Recognition of a mixed polar and nonpolar site on 6-carboxytetrahydropterin synthase

A surface that mixes hydrocarbon, charge and exposed backbone poses a double problem: a partner must cover the nonpolar groups without depriving the polar ones of hydrogen bonds. Such a site, on 6-carboxytetrahydropterin synthase from the TACK group of archaea, was the target of a 68-residue minibinder. All structures and outcomes here were predicted by computation, and none was checked by experiment.

Target sequence: MIRLKVGIKGITFDAAHYTLDGGKCESLHGHTFELEVIVERKIEETTGMVMDFRELKKAIKEVISEYDHKFIIPSRHLIDIELKGPFKTELKPIPYPHATTEYIALSILNELRRKIEGKIQLRLYEGRDSFAEVSSDEQ

Starting binder: GVKVFVKDENGDRVPERLAIAALMAFLASGDDYQDSEVRLKRSDIRWALLDAYRDADGDIRITLRRLN

A model of the two together, with the target as the first chain:
Amino acid sequence: MIRLKVGIKGITFDAAHYTLDGGKCESLHGHTFELEVIVERKIEETTGMVMDFRELKKAIKEVISEYDHKFIIPSRHLIDIELKGPFKTELKPIPYPHATTEYIALSILNELRRKIEGKIQLRLYEGRDSFAEVSSDEQ
Amino acid sequence: GVKVFVKDENGDRVPERLAIAALMAFLASGDDYQDSEVRLKRSDIRWALLDAYRDADGDIRITLRRLN
């Protein structure tokens, strides 16, 4: 059984997020994230491909469009607060306890799994040398 | 990263959940932050952002005013 990998890197989006523990370090608006996505599955015998790169890129862009130019927050933070005001920036709630790079990556991975078959590995960079890596194990 | 400091008009620290709400209102409203209100759902106290700015170090500082 031949399983091969294909991937796309260098896809970016801009978003804000925050953290409140460990010295109260937070990220600002316009923080650029960069994704690398790798898909591993059986080669399709009729085409000789793992999957079409255009389809992979389209799926990634569809998912990240929901994060781009958003303020990413844990959905649990909205449960007990009310906000009223003229808002210029949309919120993107994620169903995880924190809006860290790790959980943002996990949120993106889980949305990609609904569009792409196979084992998915994802790296989410928040700077030149800092990244979170998550994968969808097929166990 | 950028630190966030949220206090009331007396200079007292506010609960973390209210600080998060204040931060969200500031970032979402930008220069119009004074038109925003925040409230914890289990509280009848409504809060306005009296002042919100980035200081010289780039940190965010917010002062909340109780409306009721």

The binder initially laid its first helix against target Y18, F71, I73, L78, I81 and F87, and paired its second strand with the target strand around E82 and K84. Each design was made from, and compared with, the best so far, called the template. Substitutions always refer to the binder.

1. The first design changed A to G at position 25 and E to L at position 37. Helical A25 had grazed target L83 and F87, while E37 had shared a backbone hydrogen bond with target K84. Following these substitutions, the target was predicted to be bound less well than by the template. No reliable pose emerged. Glycine may have loosened the helix, but its effect could not be separated from that of leucine.

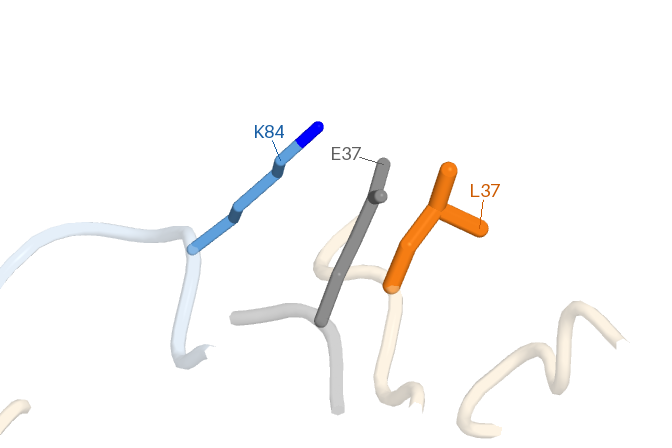
E to L at position 37 beside target K84, with the old side chain gray, the new one orange and target residues blue, as in all the close-ups. These views use one predicted model apiece and draw its polar contacts as dashes; the discussion ignores those that don't recur across predictions.

2. Two helix residues were replaced, I by F at position 20 and A by K at position 21. I20 had rested on target Y18 and H77, and A21 on target I81. Were the binder to take on both, the modelling indicated, binding would suffer. The complex could not be placed with confidence. Either larger side chain might have crowded the helix away from the target.

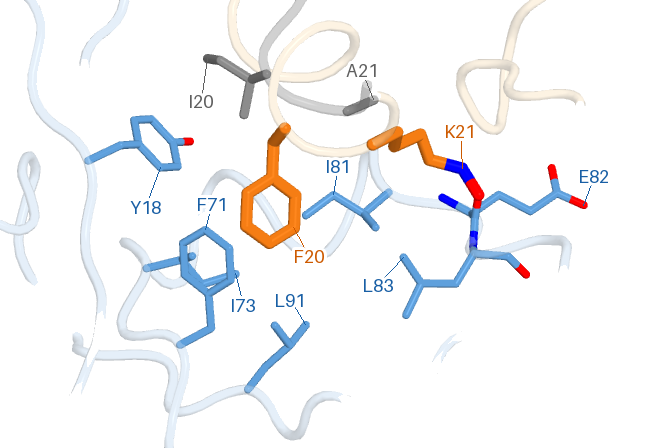
I to F at position 20 and A to K at position 21, among target Y18, F71, I73, I81 and L83.

3. Changing D to N at position 32 neutralized a loop residue that had formed a salt bridge with target K88. The substitution left predicted affinity about the same. N32 only brushed target P86 and K88, and binder I20 exchanged its contact with target Y18 for one with I81. The ion pair probably contributed little, as is common where water competes for charges.

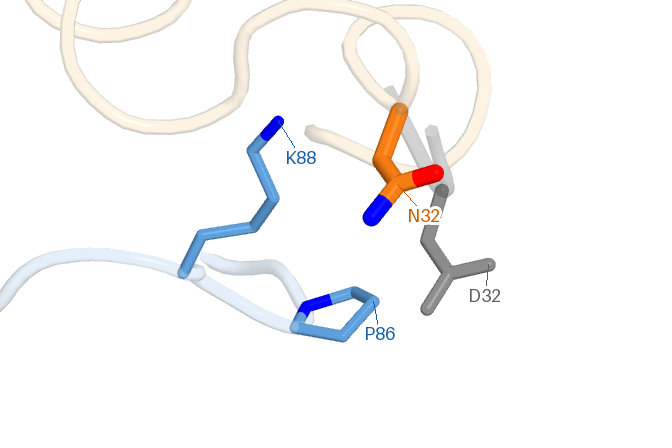
D to N at position 32, near target P86 and K88.

4. E to D at position 37 was assessed alone, shortening the strand residue whose backbone bonded to target K84. The binder was predicted to underperform the template, and had no dependable pose. A backbone contact did not explain this sensitivity, although aspartate's low preference for strands may have mattered.

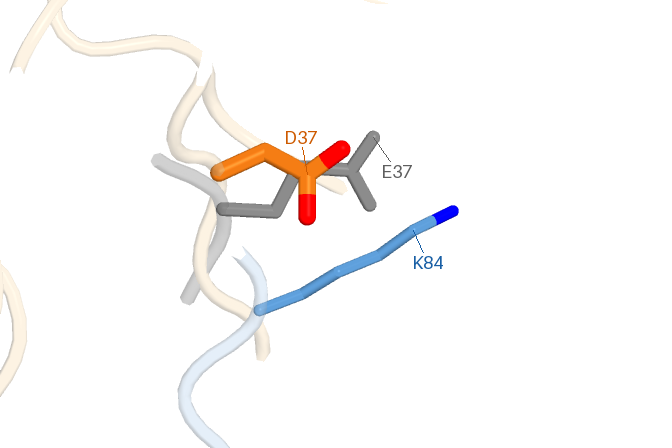
E to D at position 37, beside target K84.

5. A to R at position 21 put a long cation where a methyl group had met target I81. Set against the template, this variant was computed to be a weaker binder. Its placement was uncertain. The close, nonpolar contact plausibly left little room for arginine and offered nothing to offset its charge.

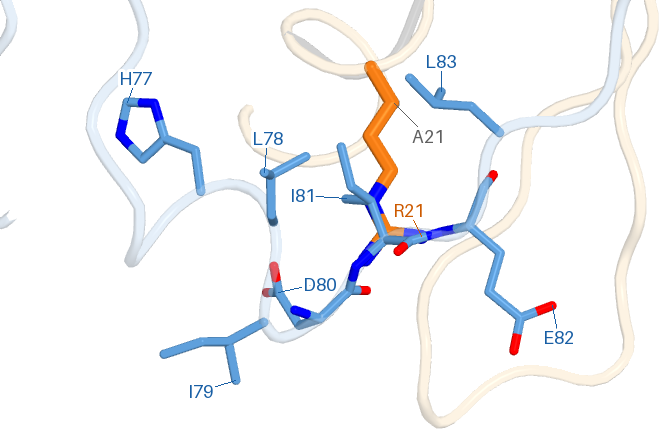
A to R at position 21, with the variant laid onto the template's pose near target H77 to L83.

6. This design combined A to V at position 21, facing target I81, with R to M at position 39. R39 had held target E82 through both a backbone hydrogen bond and a salt bridge. With these substitutions, the target was expected to be bound less well, and no convincing complex was found. Branched valine may have suited the helix poorly, and methionine could not form an ion pair; either could have been responsible.

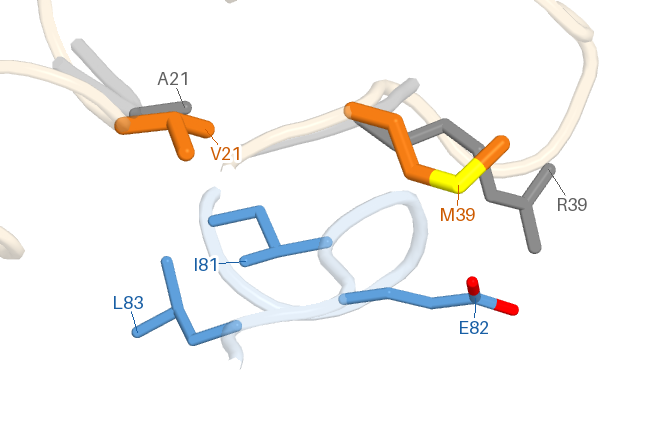
R to M at position 39 and A to V at position 21, with target I81, E82 and L83.

7. I to P at position 60 altered a residue of the fourth strand that had only skimmed target L28. The predicted result was a loss of binding, with no settled pose. So light a contact hardly accounted for this. More likely proline, which lacks an amide hydrogen, disturbed the binder's own sheet.

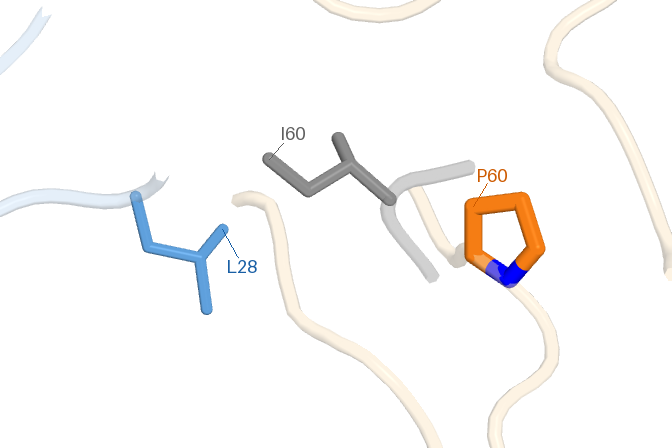
I to P at position 60, with the variant laid onto the template's pose near target L28.

8. L to E at position 40 introduced an acid into the second strand, where leucine had lightly touched target D80 and I81. The substitution compromised predicted affinity and left the pose unresolved. The carboxylate may have been repelled by target D80, or the binder may have needed leucine for its own packing.

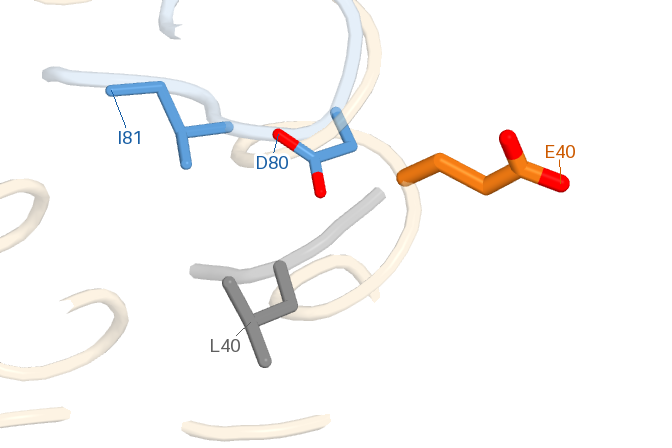
L to E at position 40, with the variant laid onto the template's pose near target D80 and I81.

9. A to S at position 21 was assessed together with L to E at position 23. The original helix residues had lain against target I81 and Y18, respectively. In the model, the binder fell short of the template and found no trustworthy placement. Both substitutions brought polar groups to nonpolar contacts, where shedding water would presumably have been costly.

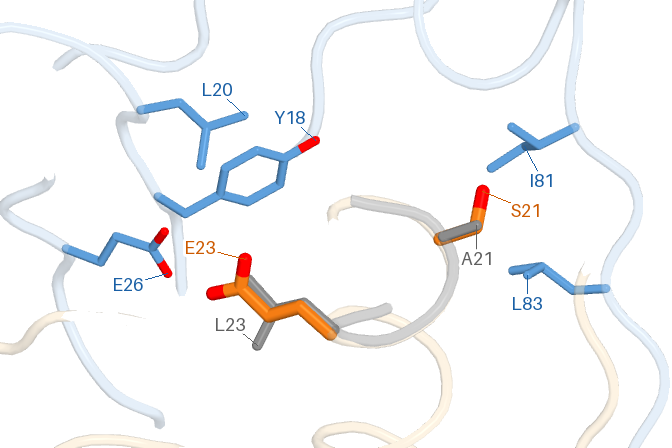
A to S at position 21 and L to E at position 23, with target Y18, L20, E26, I81 and L83.

10. The substitutions here were A to M at position 28 and S to A at position 36. Helical A28 had touched target F87 and bonded through its backbone to target K88 and T89; S36, in a loop, had grazed target K84 to F87. The variant was predicted to be a stronger binder and became the template. M28 kept those contacts and also reached target L91, while A36 remained marginal. The added reach was the likelier cause, though neither substitution was tested alone.

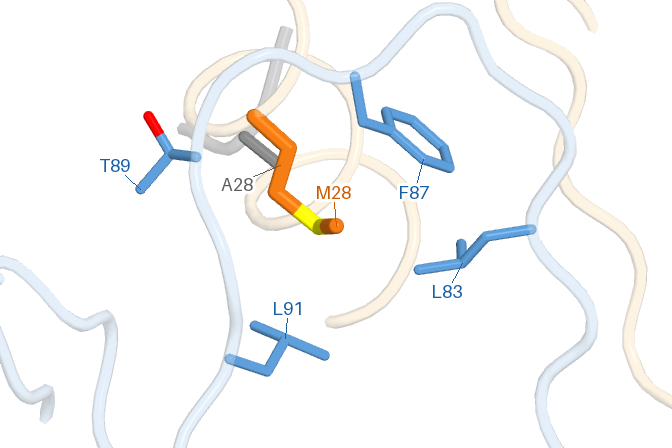
A to M at position 28, among target L83, F87, T89 and L91.

11. D to N at position 32 returned, now with D to E at position 35. These loop residues had paired with target K88 and leaned on target P86, respectively. Following the substitutions, the target was predicted to be bound about as well as before, and the template was retained. E35 still lay on P86, while N32 again gave up the salt bridge. The loop appeared tolerant of conservative changes.

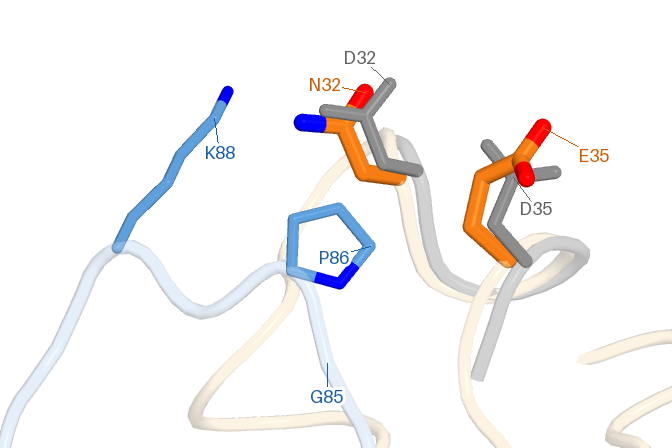
D to E at position 35 and D to N at position 32, beside target G85, P86 and K88.

12. Within the helix, A was changed to R at position 19 and M to Q at position 28. A19 had scarcely reached target E26, and M28 had lain against target F87 and L91. Taking on both brought a predicted improvement in binding, and this design became the template. R19 lay along target E26, formed a salt bridge with it and hydrogen-bonded to the backbone of target G23. Q28 preserved methionine's contacts and added a hydrogen bond to the backbone of target T89, while binder F5 settled on target C25. Both new side chains seemed to combine packing with a well-placed polar tip, but their shares of the gain were unknown.

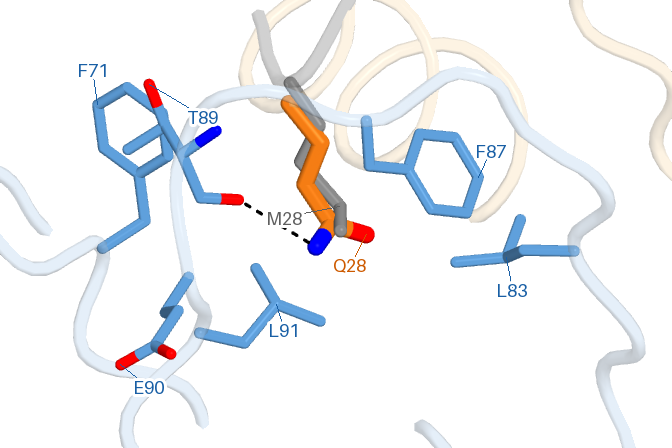
M to Q at position 28, with target F71, L83, F87, T89 and L91.

13. Two arginines were replaced, R to L at position 19 and R to K at position 39. The first had engaged target G23 and E26, and the second target E82. The pair lowered predicted affinity. L19 made no persistent contact, and K39 kept its backbone bond and packing with E82 but lost the salt bridge. Binder I20 and S29 also let go of target Y18 and P86. The missing ion pairs were a plausible cause; positive charge alone did not preserve the one with E82.

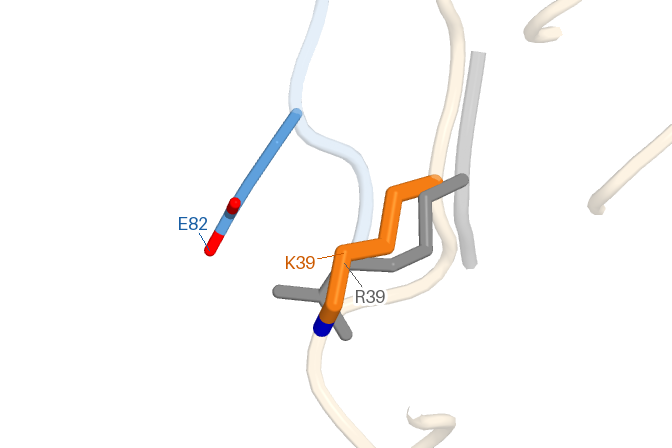
R to K at position 39, beside target E82.

14. F to Q at position 5 was assessed with M to L at position 24. F5, in the first strand, had covered target C25, and M24 had nestled among target I73, H77, L78, I81 and L83. The binder was predicted to underperform the template. Q5 had no lasting contact, and L24 retained only I73 and L83. Branched leucine apparently filled the hollow less completely than flexible methionine, though the loss of the aromatic ring may also have counted.

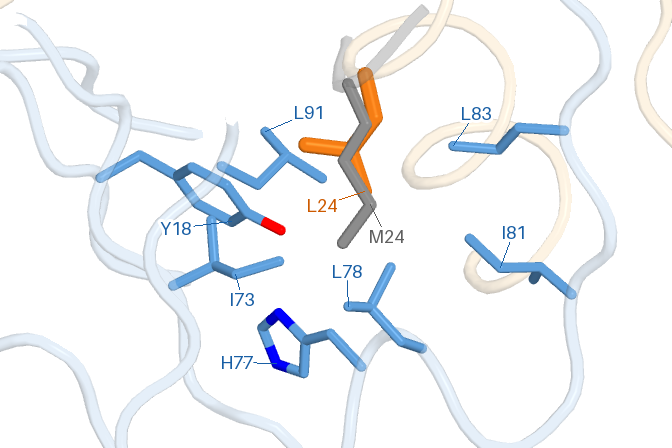
M to L at position 24, among target Y18, I73, H77, L78, I81 and L83.

15. This design carried V to L at position 4 and R to Q at position 13. V4 had made a backbone hydrogen bond with target E26 from the first strand, and loop residue R13 had just reached target K24. Relative to the template, it was modelled as a weaker binder. L4 lost the bond and merely brushed target C25, Q13 had no stable contact, and binder R19 and I20 lost packing on target E26 and Y18. Valine's strand preference may have helped align this edge, although its role was not isolated.

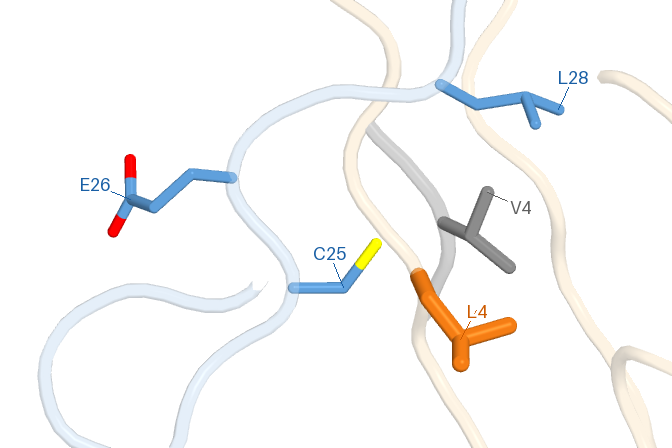
V to L at position 4, near target C25, E26 and L28.

16. L to V at position 27 shortened a helix side chain that had rested on target L28 and F71. Following this substitution, the target was predicted to be bound better, and the design became the template. V27 kept both partners, and binder L23 now reached target L28 as well. The smaller residue probably let the helix seat more snugly.

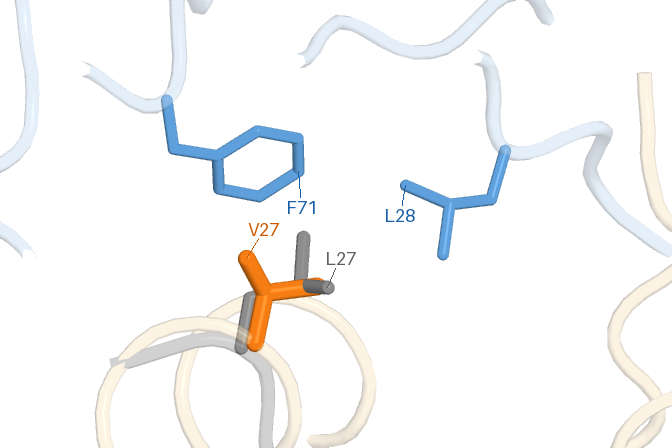
L to V at position 27, against target L28 and F71.

17. M to Q at position 24 placed an amide where methionine had contacted target Y18, F71, I73, H77, L78 and L83. The predicted result was a large loss of binding. Q24 instead touched target I81 and L91 and bonded to the backbone of target I79, while binder F5, A21 and L23 lost packing, suggesting a shifted pose. The exchange accommodated at position 28 seemed unsuited to this nonpolar hollow, where a new hydrogen bond did not repay the lost fit.

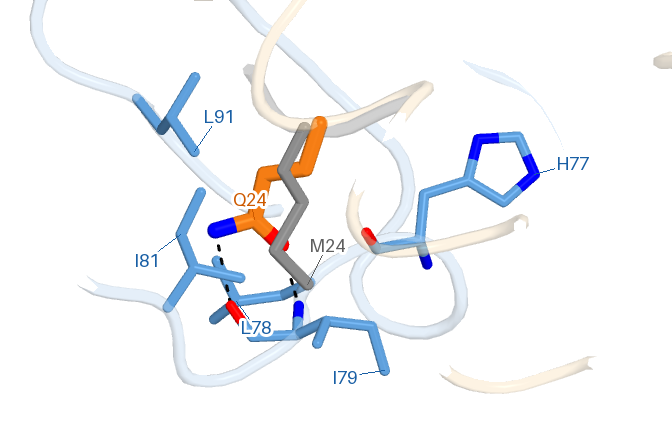
M to Q at position 24, with the template laid onto the new pose near target H77, L78, I79, I81 and L91.

18. R to V at position 19 accompanied A to Y at position 21. R19 had bonded to target G23 and E26, and A21 had sat against target I81. The substitutions severely compromised predicted affinity. V19 still touched E26 but made neither polar interaction, and Y21 remained on I81. Lost bonding and the bulk of tyrosine may both have contributed, and new packing by binder V4 and I60 did not compensate.

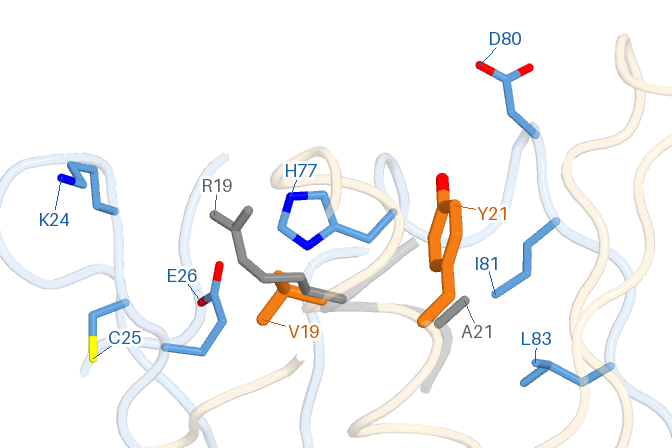
A to Y at position 21 and R to V at position 19, with target K24, C25, E26, H77, D80 and I81.

19. Q to F at position 28 was assessed with E to K at position 37. Q28 had packed against target F87 and L91 and bonded to the backbone of K88 and T89; E37 had paired with the backbone of target K84. The binder was predicted to fall far below the template. F28 kept the packing but none of the hydrogen bonds, and K37 disengaged. Binder S29, D32 and K41 also lost interactions with target P86, K88 and E82. A rigid ring may have displaced the target loop, or lysine may have been repelled by target K84.

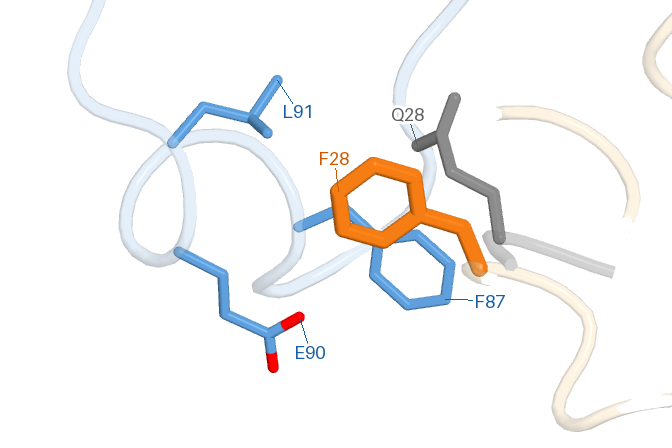
Q to F at position 28, with the template laid onto the new pose near target F87, E90 and L91.

The best overall was design 16, which carried A to R at position 19, L to V at position 27, A to Q at position 28 and S to A at position 36. It was predicted to bind far better than the starting binder, with a confidently modelled interface.

Final binder: GVKVFVKDENGDRVPERLRIAALMAFVQSGDDYQDAEVRLKRSDIRWALLDAYRDADGDIRITLRRLN

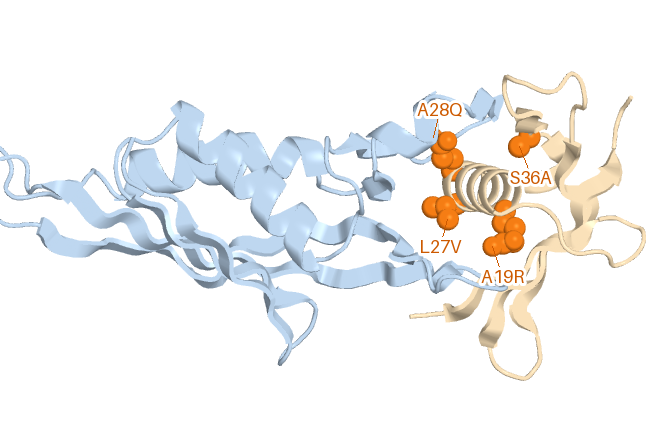
The whole final complex, with the target pale blue, the binder pale orange and side chains that differ from the start as orange spheres.

The predictions favored a closely fitted nonpolar helix face: flexible methionine at binder position 24 in the hollow around target F71, I73 and L78, compact valine at 27 against target L28 and F71, and I20 and L23 over target Y18. Alanine was favored at 21, opposite target I81, since every design that replaced it fared worse, though only arginine was tested alone.

Around this face, the predictions favored long side chains with polar ends: glutamine at binder position 28 to reach target L91 and the T89 backbone, and arginines at 19 and 39 for target E26 and E82. These preferences came from paired substitutions and were less certain. Backbone hydrogen bonds from binder V2, V4, E37, R39 and K41 secured the edges, whereas the charge at position 32 appeared dispensable. The modelling argued against an amide at 24, aspartate at 37, an acid at 40, proline at 60 and, more tentatively, bulk at 21 or an aromatic ring at 28.